# A nanobody against a Flavobacterium heavy metal transporter

The binder covers a surface built mostly from strands, with neighbouring loops and part of a helix, on a heavy metal transporter from Flavobacterium. The sequence shown may be one domain of that protein.

Target: MKNIILKTAMIITIIMMSNNLNAQIAKAEIRATGLTCSMCSNAINKQLKNLPEVQEVDTDLNTNTFIVTLKEGNTINPNVFKESVEKAGFFIGSLILTTNSENVLNDKSFVLIEDKKISTNEEVQIQILDKGYVTDKEFKKLAKKYKNIETYLSNAKDVFHIKVVN

Starting nanobody: QVQLAETGGGLVQPGGARTLSCAASESIDSLRLMGWYRQAPGKPRELVAEIYSKSLKIYGDSLKGRFTISRDNAANTVNLQMNNLAPEDTALYYCNARKLLGSLATQYWGQGTQVTVSS

Predicted starting complex, target first:
């Protein structure tokens, strides 16, 4: 009986470690709002490039879009993107993350709030819908639509409500 | 509803070249992101190339600089020039577009065009 309990505990530990070994976020696509000039985008670029998890930032000034390539094996929390843009004096209008489908299915911090099937073992794009990750106008619409999801309305810490873009 | 139509697939010999074309049902200038993905049998779909509203282009790591994505505003197409094709490039190639309505993203896919590199 003791040996069975020890083997079961070891299996559970290995499973939990395997879930933590998945690539978390490969790429982030950030559209910023509040920009009125091209030089203003340099502040956002600098904030993003200073993040230790970031490999590269590519900027499209015509759409105020920042394409953030993340280092392999990173454990970045998505709130860092919101904090970086806000430190530069601006706001996120949309945040789209490229990650694998296993990360979306297994990471409890992601809550899928739209009915969409996710295929296993493939790359997916997800959009974060929480307050501060969409415009205030859009959040007001979403809050009415999802009024029965308590974690969404309460802005629960370390929970990200998502839809699949794929 | 954006509709995407791929053309240019087919059989090609190793070392050969192909241009894939994706026609969109609305102006490509109004689409935020367009790109090409591919899926070989038994493999996950992977990014080949994407192009944003200006000349910003991003390529998948496995392409070794052999592929070029471009916009053709006159034809309203996004094109993929593929050079020095090898058997590992055999796949179904899909066109993709992403459009923002306010803050929300919507994504559209073509039905795909097959490229087969025979040796």

Numbering runs sequentially along each chain, without an antibody scheme. All structures and binding outcomes here are computer predictions, and none comes from an experiment.

At the start, the binder's CDR2 loop lies against target K27, D58, D60 and I67, while CDR3 reaches from target E29 across I96 and Q127 to T135, E138 and V165. Each trial edits the reference, the leading design at that point, and is compared with it. Edited positions always belong to the binder.

## CDR1 and its neighbouring loops

Would passing over R32->F and S103->D mean missing a better binder? Yes, predicted binding improves greatly, and this becomes the reference. In CDR1, R32 only grazes the target, whereas F32 rests against target T63 and T65. In CDR3, D103 keeps serine's hydrogen bonds to target T135 and Q127 and adds a salt bridge to target R31, despite lying near acidic target E138. Either edit could supply the gain.

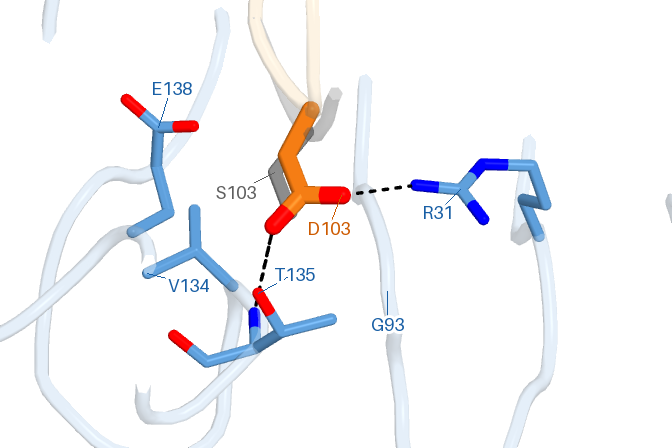
S103->D beside target R31, T135 and E138, with the old side chain gray, the new one orange and target residues blue. These views use one predicted model apiece and draw its polar contacts as dashes; the text goes by what most predictions agree on, which may be fewer bonds.

What do L33->W, S53->R and L100->K do to the interaction? They are predicted to loosen it severely, leaving no reliable placement for the binder. Beforehand, S53 in CDR2 hydrogen-bonds to target N62, and the leucines brush target E29 and R31. Added bulk, or a lysine beside that arginine, may be responsible.

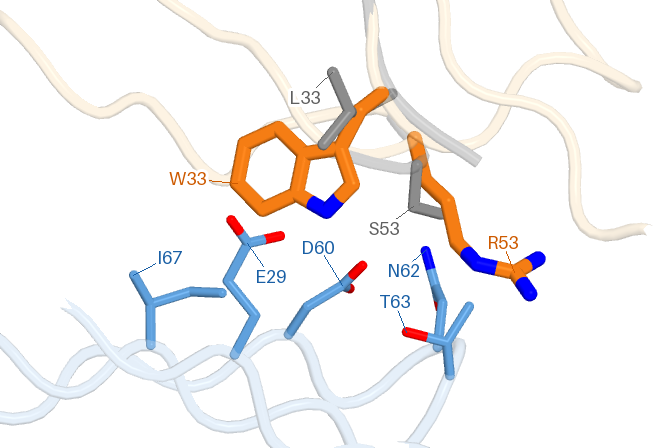
S53->R and L33->W overlaid on the reference pose near target E29, D60 and N62.

Do D103->T and A105->E help or hurt? They hurt predicted binding badly, and the binding position becomes uncertain. In the reference, A105 in CDR3 sits against target V165, its backbone hydrogen-bonded to target Q127 and K163. Glutamate may fit poorly there, while threonine gives up D103's charge.

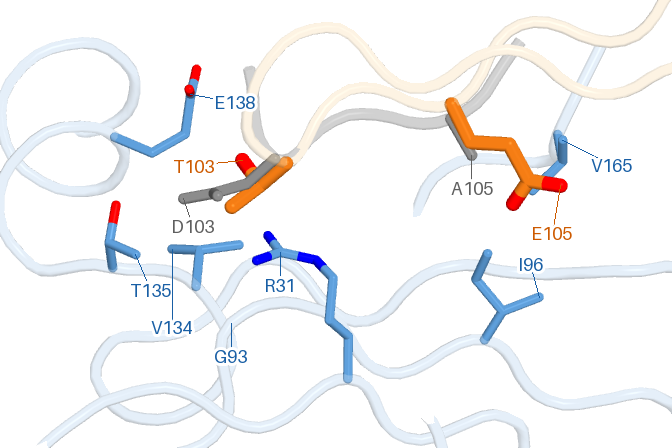
D103->T and A105->E overlaid on the reference pose near target R31, T135 and V165.

How do L33->I, G102->N and L104->G affect binding strength? Predicted strength falls sharply, with no dependable arrangement of the complex. L33 and G102 make only glancing contact, but L104 leans on target E138 and L142. Glycine removes that side chain, and moving glycine from 102 to 104 may also reshape CDR3.

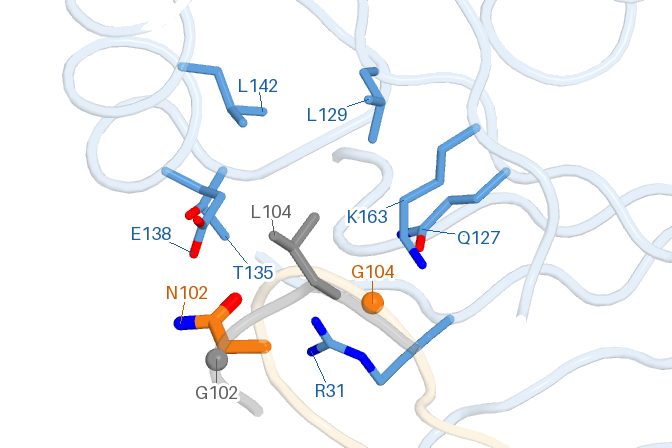
G102->N and L104->G overlaid on the reference pose near target R31, E138 and L142.

## CDR2 and the strand surface

If we discard L33->K and I58->F, do we lose a better binder? Yes, the pair is predicted to bind better and becomes the reference. Binder F58 covers target D58 and I67 as isoleucine did, perhaps more fully with its broad ring. K33 hardly reaches target E29 and Q125, though its charge may ease the repulsion between binder E50 and target E29, which are no longer close. Binder R98 also gains contact with target I96 and Q125.

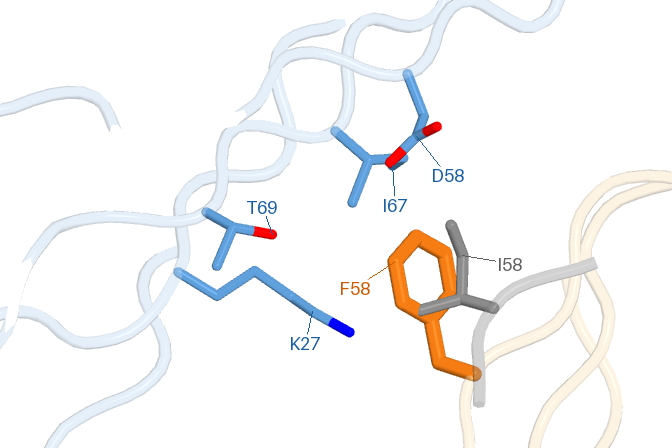
I58->F beside target D58 and I67.

What happens to the interaction with L56->R and D103->T? It loosens greatly in the prediction. R56 in CDR2 keeps leucine's contact with target D58 and adds a salt bridge, but T103 lacks aspartate's hydrogen bonds to target T135 and its backbone bond to target E138. That loss plausibly outweighs the new charge pair.

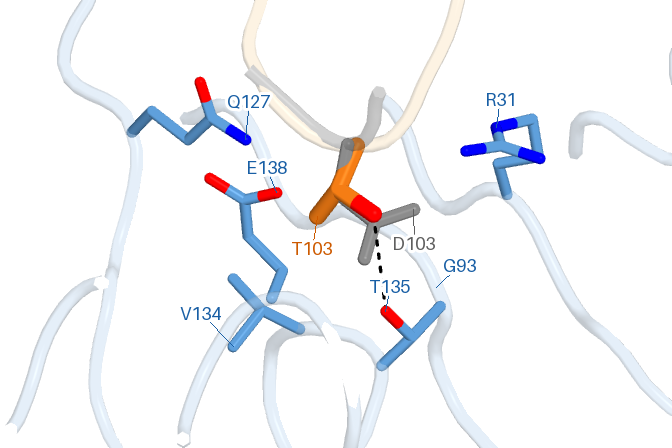
D103->T beside target Q127, T135 and E138.

## CDR3 and the target's C-terminal end

Are L100->I and Q107->L a help or a hindrance? A hindrance, as predicted binding declines. L100 lies against target R31, which I100 only skims. L107 still meets target V165 and N166 but loses the backbone hydrogen bond to N166. Either loss could matter, and new hydrogen bonds to target K27 and Q125 apparently fail to compensate.

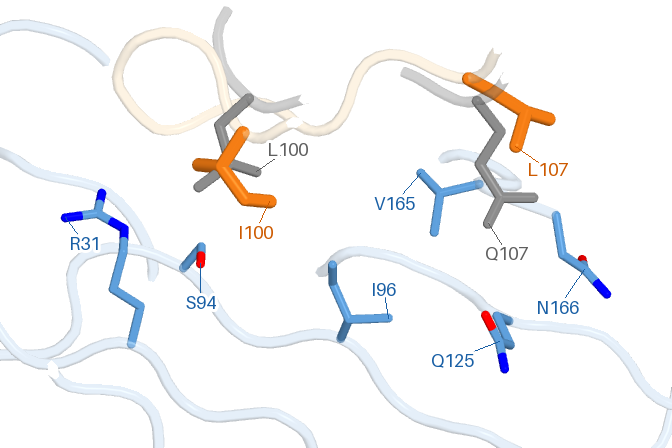
Q107->L and L100->I near target R31, V165 and N166.

What is the impact of K33->Q and Q107->N? Predicted strength is about the same, so the reference stays. Q33 gives up contacts that were already faint. N107 remains against target V165 and N166, shifts its backbone bond from N166 to V165, and hydrogen-bonds to target Q125. The exchange looks roughly even.

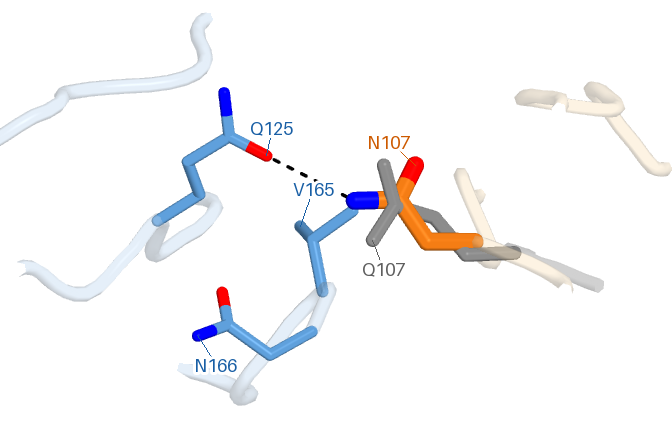
Q107->N beside target Q125, V165 and N166.

Would setting aside R98->L, L104->I and Q107->L cost us a better binder? Yes, predicted binding improves, and all three CDR3 edits enter the reference. L98 gives up arginine's salt bridge to target E29 and hydrogen bond to target Q125, but lies against target I96 and V165. I104 keeps target E138 and exchanges L142 for K163. L107 again contacts target V165 and N166 without the backbone bond. The two leucines may together cover a hydrophobic patch, though no edit is tested alone.

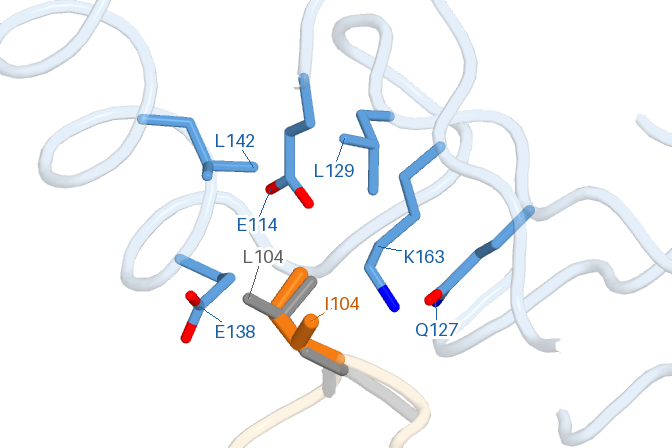
L104->I among target E138, L142 and K163.

## CDR3 at the helix and loops

What do Y52->H, D103->L and I104->T do to the interaction? They are expected to loosen it drastically, and the model cannot place the binder with assurance. Y52 in CDR2 hydrogen-bonds to target K27 and E29, which the shorter histidine may not reach. Leucine has no side-chain group to bond with target T135, and threonine offers target E138 and K163 less surface.

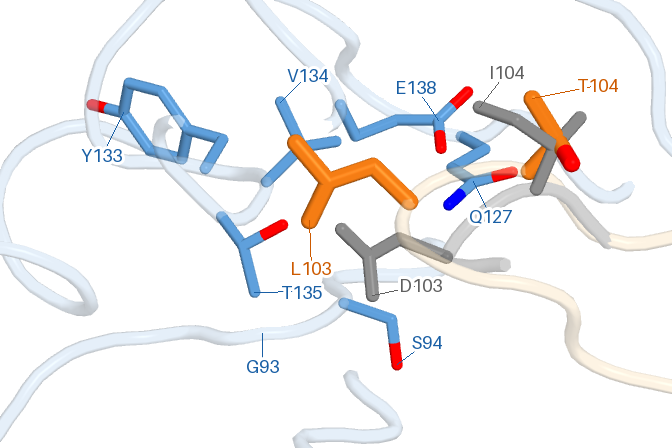
D103->L and I104->T overlaid on the reference pose near target Q127, T135 and E138.

Do L98->P, L100->I and G102->L help or hurt? They hurt predicted binding greatly. P98 loses leucine's hold on target I96 and V165, while I100 still meets target R31 and L102, like glycine, scarcely touches the target. The uncovered patch is a likely cause, although adding proline and removing glycine could also strain CDR3.

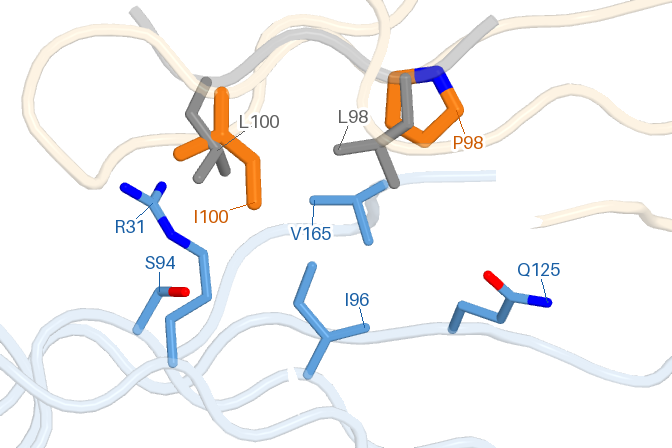
L100->I and L98->P near target R31, I96 and V165.

How does binding strength respond to I104->R and A105->T? It drops steeply in the prediction, and no trustworthy binding position emerges. Arginine could pair with target E138, but isoleucine's other neighbour is the positive target K163. Branched threonine may crowd the spot where alanine meets target I96 and V165.

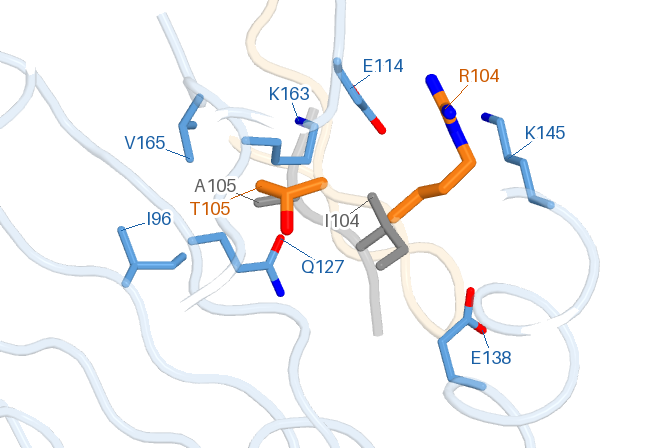
A105->T and I104->R overlaid on the reference pose near target I96, E138, K163 and V165.

Would skipping L56->F and A105->K mean missing a better binder? No, predicted binding is far weaker, and the binder's placement is unresolved. L56 fits against target D58, D60 and I67, where a rigid ring may be awkward. Lysine at 105 would bring both bulk and like charge near target K163.

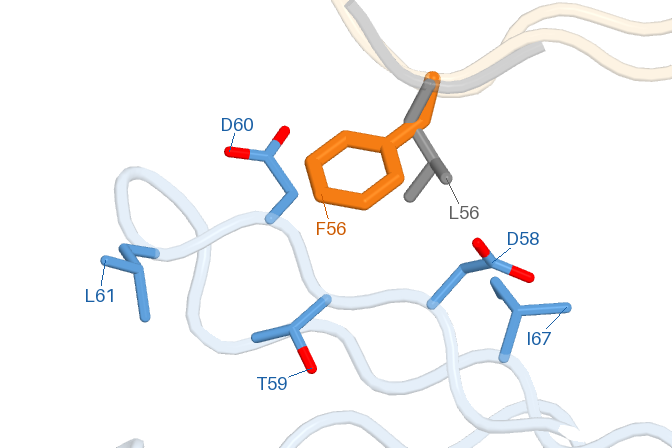
L56->F overlaid on the reference pose near target D58, D60 and I67.

## Charged residues across the interface

What becomes of the interaction with E50->Q and S53->N in CDR2? It is predicted to loosen greatly. Q50 removes the like charge near target E29 but reduces the salt bridge with target K27 to a hydrogen bond. N53 loses serine's hydrogen bond to target D60, and binder Y52 lets go of target K27. These polar links seem worth more than the relief from repulsion.

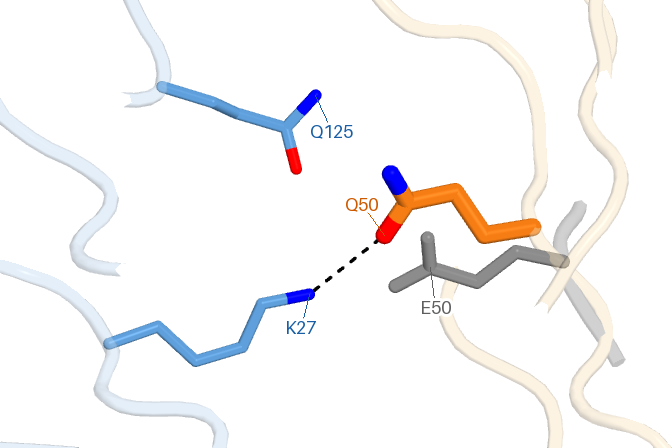
E50->Q beside target K27 and Q125.

Do S53->G and I104->M help or hurt? They hurt, and the predicted loss is large. M104 keeps target E138 and K163 and reaches target L129 and L142 as well. G53, however, loses the hydrogen bond to target D60, and binder L56 leaves target I67. A disturbed CDR2 is the likelier cause, though methionine cannot be cleared.

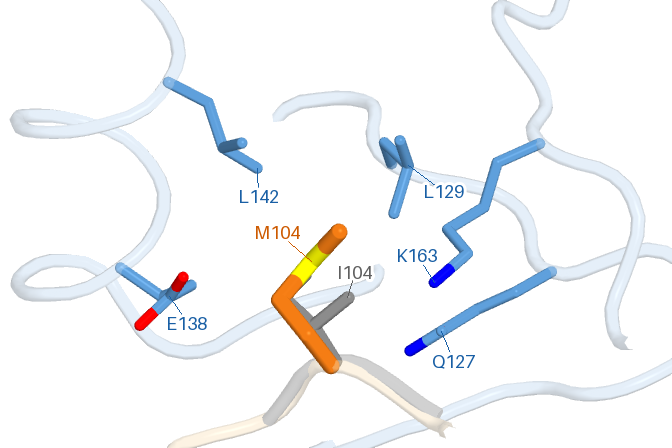
I104->M among target L129, E138, L142 and K163.

What impact do Y52->R and F58->K have on binding strength? Predicted strength decreases greatly. R52 stays against target I67 and forms a salt bridge with target E29, but loses tyrosine's bond to target K27. K58 abandons target D58 and I67, pairing with target E123 while approaching the like-charged K27. New salt bridges appear to be poor substitutes for these rings.

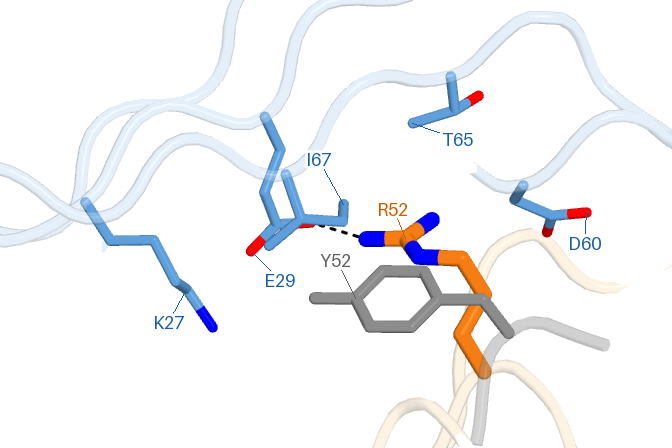
Y52->R beside target K27, E29 and I67.

Would dropping L100->W and L107->Q mean overlooking a better binder? No, predicted binding declines. W100 extends from target R31 to S94 and I96. Q107 gives up target N166 but hydrogen-bonds to target Q125 and the V165 backbone. Although binder F32 leaves target R31 and binder D103 leaves target V134, the contacts do not clearly explain the decline.

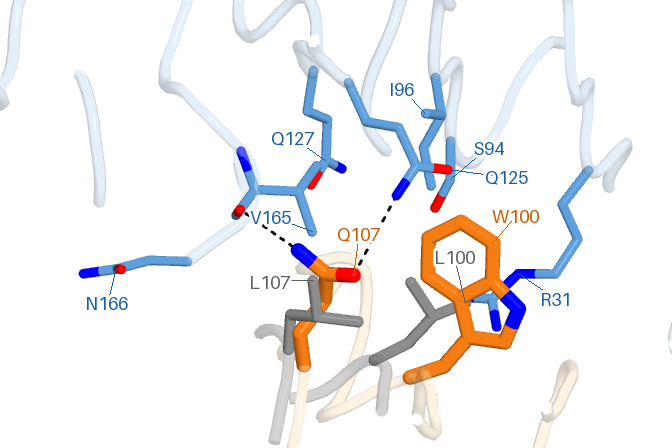
L107->Q and L100->W near target R31, I96, Q125 and V165.

## The whole interface

The best design carries R32->F, L33->K, I58->F, R98->L, S103->D, L104->I and Q107->L. It is predicted to bind far better than the start, with a confidently modelled interface.

Final nanobody: QVQLAETGGGLVQPGGARTLSCAASESIDSLFKMGWYRQAPGKPRELVAEIYSKSLKFYGDSLKGRFTISRDNAANTVNLQMNNLAPEDTALYYCNALKLLGDIATLYWGQGTQVTVSS

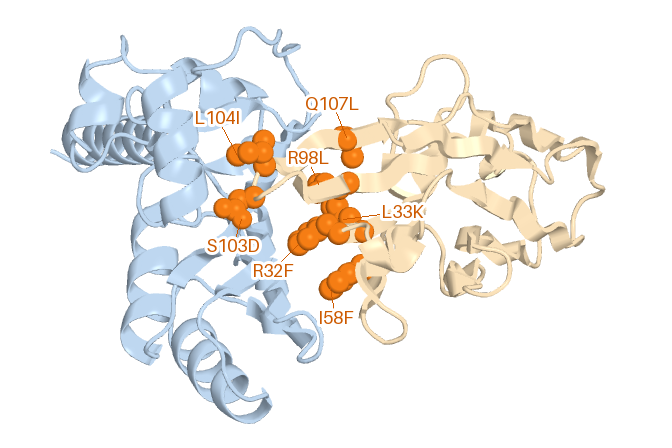
The final complex, with the target pale blue, the binder pale orange and side chains that differ from the start as orange spheres.

What does this target want from a binder? Every trial combines edits, so preferences at single positions are inferences. In CDR1 and CDR2, the predictions favor aromatic F32 against target E29, R31 and T65, and Y52, L56 and F58 around target I67. They favor acidic E50 opposite target K27 and a small hydrogen-bonding S53 at target D60. K33 pairs with target E29 in the final model, though its charge seems less important.

In CDR3, they favor hydrophobic L98 and L107 around target V165, leucine at 100 against target R31, and isoleucine at 104 beside target E138 and K163. D103 supplies hydrogen bonds to target T135, while its salt bridge to target R31 comes and goes. Small A105 sits where the binder's backbone bonds to target Q127 and K163.

The predictions argue against enlarging G102 or A105, replacing S53, putting proline at 98 or threonine or leucine at 103, and trading the CDR2 rings for positive charges.